An arginine on an exposed strand sits at the center of this site on ParM, a chromosome segregation protein from Enterobacterales, offering a binder both a positive charge and a backbone edge to pair with.

The target sequence is: MENTTQHRNSSLQQDVLYVLLKIRARNRNPIPFTAIFTILNKGRSREIERPNLRISCRTLVERRLLLKYRDQRTLTVAYTLSDTGKELAETIRKGREEE

The starting minibinder, of 94 residues, is: LRIEVRDMPEDEQEDYEFKAARLRRALGLRPGFGEGDEPPVLVEPEYDVSGEEYLNYQARAPSGRLLAAHVPADASAEDKLEARRRLAEVARAQ

Structure prediction before any mutation:
């Protein structure tokens, strides 16, 4: 029986928000896409495909849950949580770590 | 006033193909049609790591080479137009 309100974010999108929230406690800088990819793939039995993660990040930016940055010197892409994304990530964290 | 044109970063190249296909469908263009007087120029805002906002103009050359040009988001309308013109000119030469 599903009693949760609407889940508009995929499991992968929720993982991205969660990881960025956890990193935020020690590092407020934008986090490179490749770092997110590496962290999410740690210990997984099925590797996340890079295109799927890229699409997930793009969707989160379109929904204003992430901010996208580019280092103009290296051309690498990085992300931070928006204020709204932080609030949603906190909700996801609470659901995963307790109730 | 210099507008620099460069290759698209790898993350943008994959997204460009998807966006261009969607734009062609929205405009009713034939499948597989990519030839015209001017390749599509897409505009995407983005931030530099310093926090400054830029417009990222994107186009495909006839060779298939994917090119981009940046201009600050607060640039004059004249500078923005020149960036688009320069991008199209460079793309046509490829």
């Amino acid at each position: 029986m599903e009693n949760t309100t609407q889940h508009r974010n995929s499991s992968l999108q929720q993982d991205v928000l969660y990881v960025l929230l956890k990193i935020r406690a020690r590092n407020r800088n934008p986090i490179p896409f490749t770092a997110i990819f590496t962290i999410l793939n740690k210990g997984r039995s099925r590797e996340i495909e890079r295109p799927n993660l890229r699409i997930s990040c793009r969707t989160l930016v379109e929904r204003r849950l992430l901010l996208k940055y580019r280092d103009q010197r290296t051309l690498t892409v990085a992300y931070t949580l928006s204020d709204t994304g932080k609030e949603l990530a906190e909700t996801i964290r609470k659901g995963r770590e307790e109730e | 006033l210099r507008i620099e044109v460069r290759d698209m970063p790898e993350d943008e190249q994959e997204d460009y193909e998807f966006k261009a296909a969607r734009l062609r469908r929205a405009l009713g263009l034939r499948p597989g049609f990519g030839e015209g007087d001017e390749p599509p120029v897409l505009v995407e805002p983005e931030y530099d790591v310093s926090g400054e906002e830029y417009l990222n103009y994107q186009a495909r050359a006839p060779s298939g080479r994917l090119l981009a040009a940046h201009v600050p988001a607060d640039a004059s309308a004249e500078d923005k137009l020149e960036a688009r013109r320069r991008l199209a000119e460079v793309a046509r030469a490829q």

All structures and effects described here are model predictions, untested by experiment.

That arginine is target R70. In the starting design it forms salt bridges with binder D11 and E12, on the first helix, and E46, on the first strand, while its backbone hydrogen-bonds to binder Y47 and V49. Each mutant is compared with the template, meaning the best design so far.

Incorporating V49→L is predicted to leave affinity about the same. In the loop after the binder's first strand, valine touches target D71 and bonds to the R70 backbone. The larger leucine rests against both but loses that bond. Binder D15 gains a salt bridge to target K68 while binder D48 lets go of target Q72, so gains and losses may cancel. The template stays.

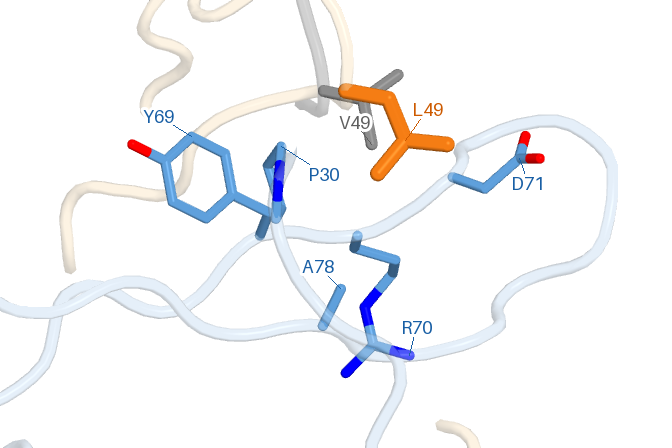
V49→L, with the old side chain gray, the new one orange and target residues, including R70 and D71, blue. These views use one predicted model apiece and draw its polar contacts as dashes; some don't hold up in repeat predictions, and the text doesn't count them.

Two changes are made to the binder, R6→K and E46→K, and the predicted outcome for binding is a decline. In the template, loop residue R6 contacts target Q72 and L75, and E46 pairs with target R70. The mutant has no reliable placement. Reversing a charge beside R70 is a plausible cause, though the two substitutions cannot be separated.

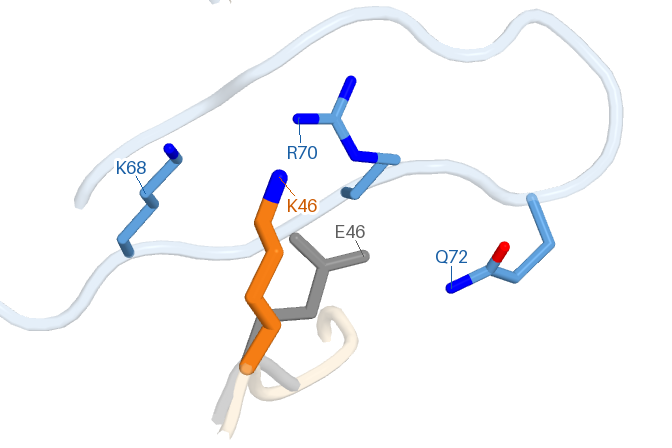
E46→K, overlaid on the template's pose, near target K68, R70 and Q72.

What is modeled next is Y47→G, and it appears to impair binding. This strand tyrosine lies against target Y69 and pairs its backbone with R70; with glycine, no dependable complex emerges. Glycine removes the aromatic surface and probably loosens the strand that supplies the hydrogen bond.

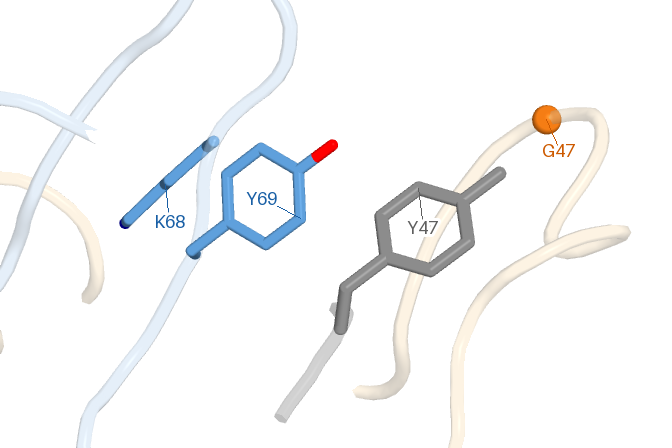
Y47→G, overlaid on the template's pose, beside target K68 and Y69.

Computed affinity following D11→E and E46→I turns out lower. Both original acids pair with target R70, and D11 also reaches K68 and V77. The mutant's position is uncertain. Glutamate preserves a charge whereas isoleucine removes one, which casts suspicion on E46→I without isolating it.

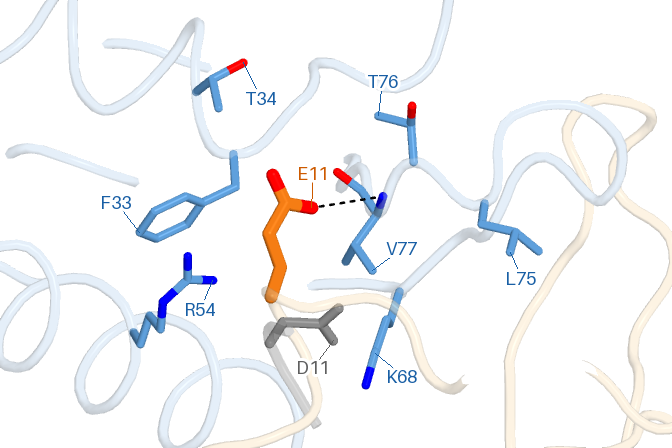
D11→E among target residues including R54, K68 and V77.

Checked in silico, R6→F with Y47→D looks like a downgrade, and no convincing pose is found. Phenylalanine cannot supply the hydrogen bond from binder R6 to target Q72, and aspartate has no ring to set against target Y69. Either loss could be responsible.

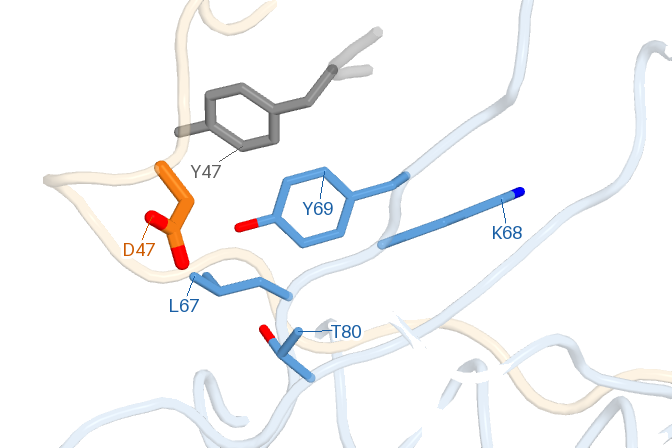
Y47→D, placed on the template's pose, near target L67, K68 and Y69.

Carrying Y47→N and V49→R, the binder is predicted to bind less well than the template. Both positions normally hold the backbone of target R70, with their side chains meeting Y69 and D71. The mutant cannot be placed with confidence, perhaps because a small amide and a long cation make poor replacements for that packing.

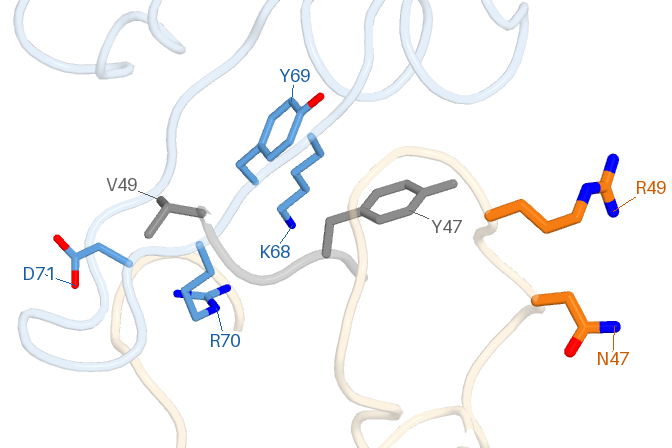
Y47→N and V49→R, placed on the template's pose, along target K68 through D71.

Incorporating Y47→E and V49→L is expected to reduce affinity, and it leaves the binding mode unresolved. Since V49→L alone is about neutral, the likelier cause is the exchange of the ring beside target Y69 for a flexible acid.

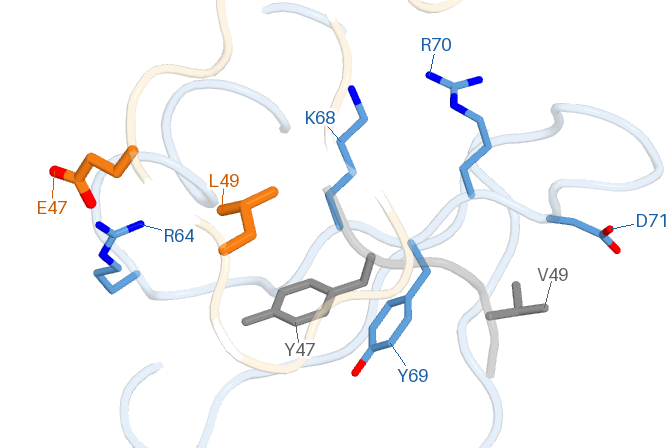
Y47→E and V49→L, overlaid on the template's pose, near target Y69, R70 and D71.

The binder receives P9→V and H70→E, and the modeled result is a decline in binding. Binder P9, in the loop before the first helix, nestles against target R70 and L75; binder H70, on the third strand, only grazes target Q72. Losing proline's rigidity might matter, but without a trustworthy complex the contacts do not settle the cause.

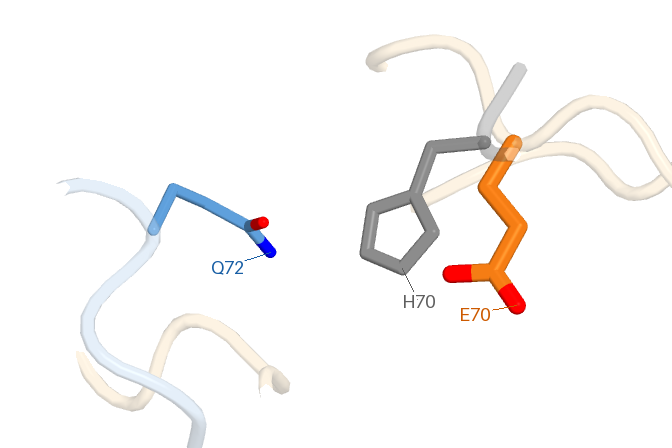
Binder H70→E, overlaid on the template's pose, beside target Q72.

Modeled on its own, D11→E appears to enhance binding. Aspartate at this helix position bridges to target K68 and R70 and touches V77. Glutamate, one methylene longer, instead lies against target R54 and makes a backbone hydrogen bond to it, while binder E46 picks up a salt bridge to K68. The acids may thus be better distributed across the basic surface, although binder K19 now sits near the like charge of K68. D11→E joins the template, which further implicates E46→I in the earlier pair.

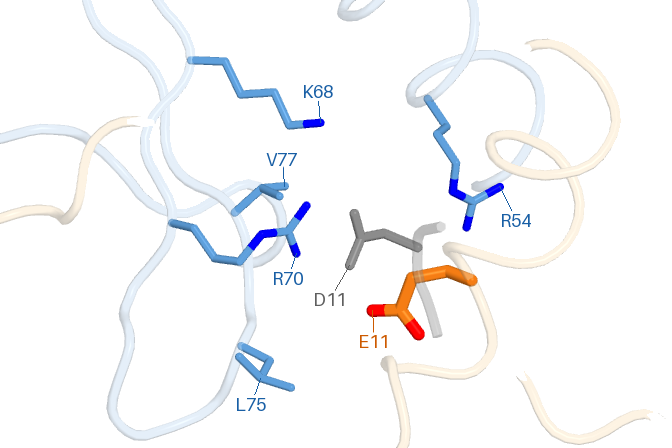
D11→E with target R54, K68, R70, L75 and V77.

Predicted affinity following E46→Q turns out far lower. The template's glutamate bridges target K68 and R70, and the mutant finds no well-defined pose. Glutamine is nearly the same size but neutral, which strongly suggests that this strand position needs its negative charge.

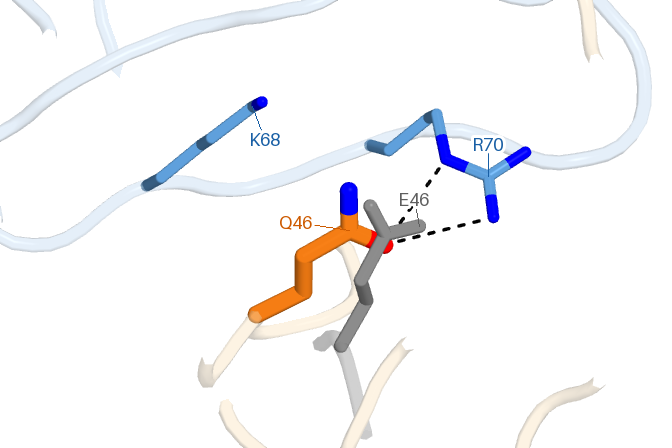
E46→Q beside target K68 and R70.

In silico, K19→L with V49→L looks like an upgrade. On the helix, L19 meets target P51 and no longer puts a positive charge near K68; in the loop, L49 keeps contact with target D71 but loses the backbone bond to R70. Binder E11 and E14 now engage target R50, while binder D15 and F18 leave target R58. The earlier neutral result for V49→L hints at a role for position 19, but the background has changed, so credit is uncertain. Both substitutions enter the template.

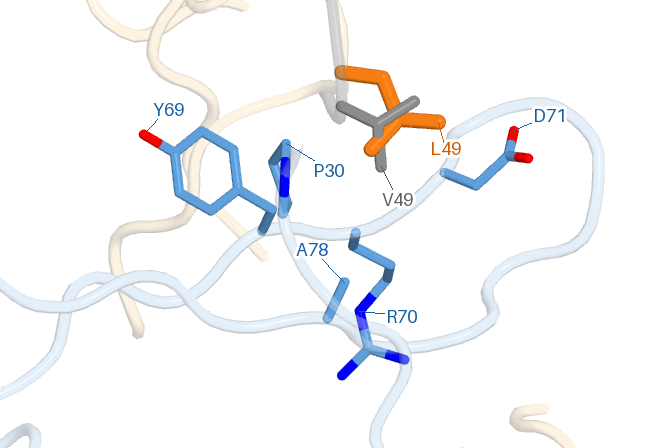
V49→L among target residues including P30, R70 and D71.

With A26→R and Y47→E, the binder is greatly impaired in modeled binding relative to the template, and has no credible placement. Helix residue A26 makes no lasting target contact, whereas Y47 now lies across target L67 and Y69 and pairs with the backbone of K68 and R70. Loss of the tyrosine is the more probable cause.

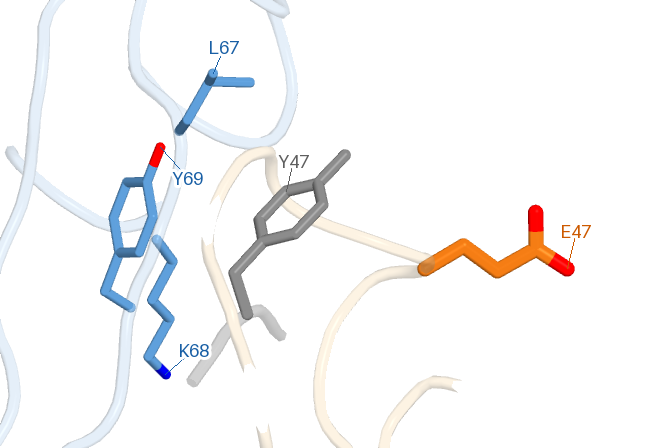
Y47→E, placed on the template's pose, beside target L67, K68 and Y69.

Incorporating L19→K and Y54→I is predicted to boost affinity. On the binder's second strand, I54 reaches target Q72, where tyrosine makes no steady contact. The restored K19 trades target P51 for R58, and binder D15 and F18 return to R58 too, though binder R6 loses a hydrogen bond to Q72. The new packing may outweigh the renewed repulsion between K19 and target K68, but neither substitution is tested alone. Both are carried forward.

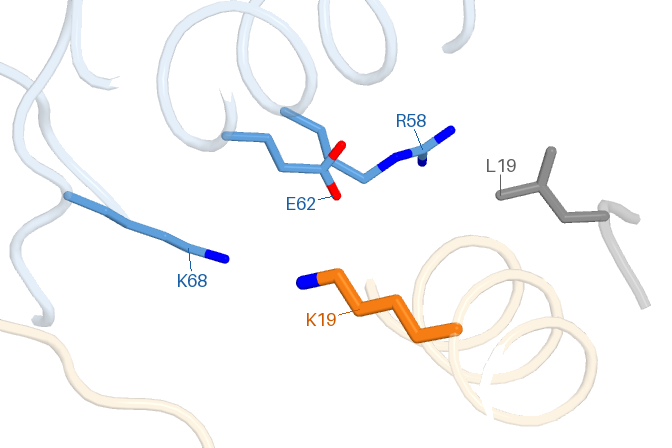
L19→K, with the previous binder overlaid on the new pose, near target R58, E62 and K68.

A single change is made, Y47→E, and the computed outcome is a steep decline in binding. The template's contacts with target L67 and Y69 give way to an unresolved complex. Glutamate can still make backbone hydrogen bonds in principle, so the ring is probably what steadies the strand pairing.

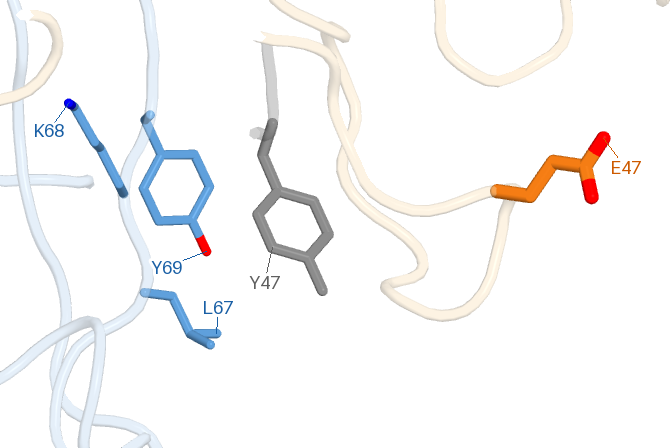
Y47→E, overlaid on the template's pose, with target L67, K68 and Y69.

The substitution modeled here is D48→E, and it appears to impair binding severely. Strand residue D48 sits against target Q72, and the mutant cannot be positioned reliably. With charge preserved, the extra length may fit poorly, but this modest contact does not explain so large an effect.

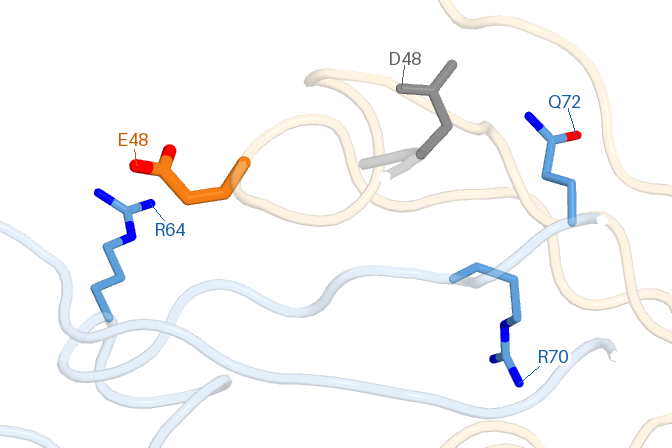
D48→E, placed on the template's pose, with target R64, R70 and Q72.

Modeled affinity following F18→E and K19→Q turns out far lower. Both original helix residues press against target R58, whereas E18 only brushes target P51 and Q19 scarcely reaches R58. New salt bridges, from binder E11 to target R50 and binder D15 to target R54, apparently cannot compensate for the lost packing. Each substitution's share is unknown, and the template stays.

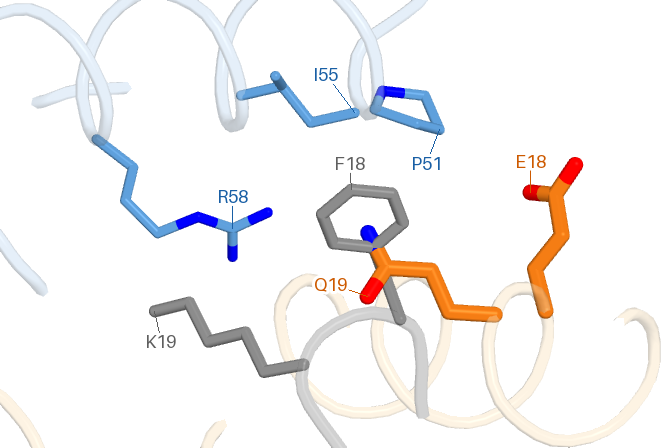
F18→E and K19→Q, with the previous binder overlaid on the new pose, near target P51, I55 and R58.

The best design overall carries D11→E, V49→L and Y54→I. It has a confidently modeled interface and is predicted to bind far better than the start: LRIEVRDMPEEEQEDYEFKAARLRRALGLRPGFGEGDEPPVLVEPEYDLSGEEILNYQARAPSGRLLAAHVPADASAEDKLEARRRLAEVARAQ

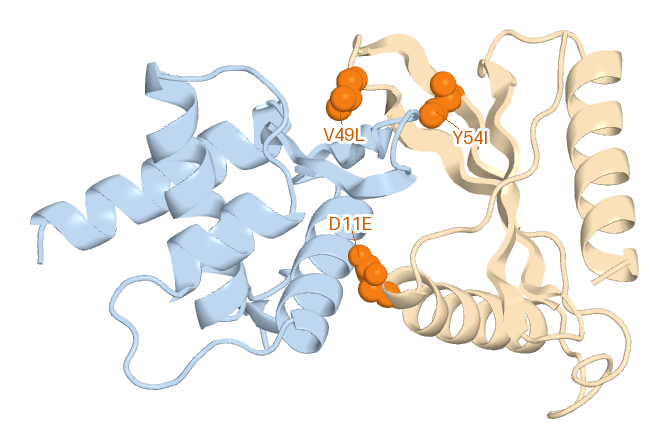
The final complex, with the target pale blue, the binder pale orange and side chains that differ from the start as orange spheres.

The predictions favor, above all, a binder strand paired with the target's K68–R70 edge. That strand needs an acid at position 46 to bridge the two basic side chains, tyrosine at 47 to cover target L67 and Y69, and aspartate over glutamate at 48. Nearby, the best design uses aliphatic side chains, L49 against target P30, R70 and D71 and I54 against Q72, though these feature in gains only alongside another substitution.

On the binder helix, the models prefer glutamate at 11, against target R54, and retain acids at 12 and 15 for target R70 and R58. Binder F18 and K19 supply packing around R58, and leucine is also accommodated at 19. The changes to avoid are neutralizing position 46, replacing the ring at 47 with a small or acidic residue, lengthening 48, and exchanging F18 and K19 together for smaller polar side chains. Basic as this surface is, added negative charge is not predicted to make up for lost packing.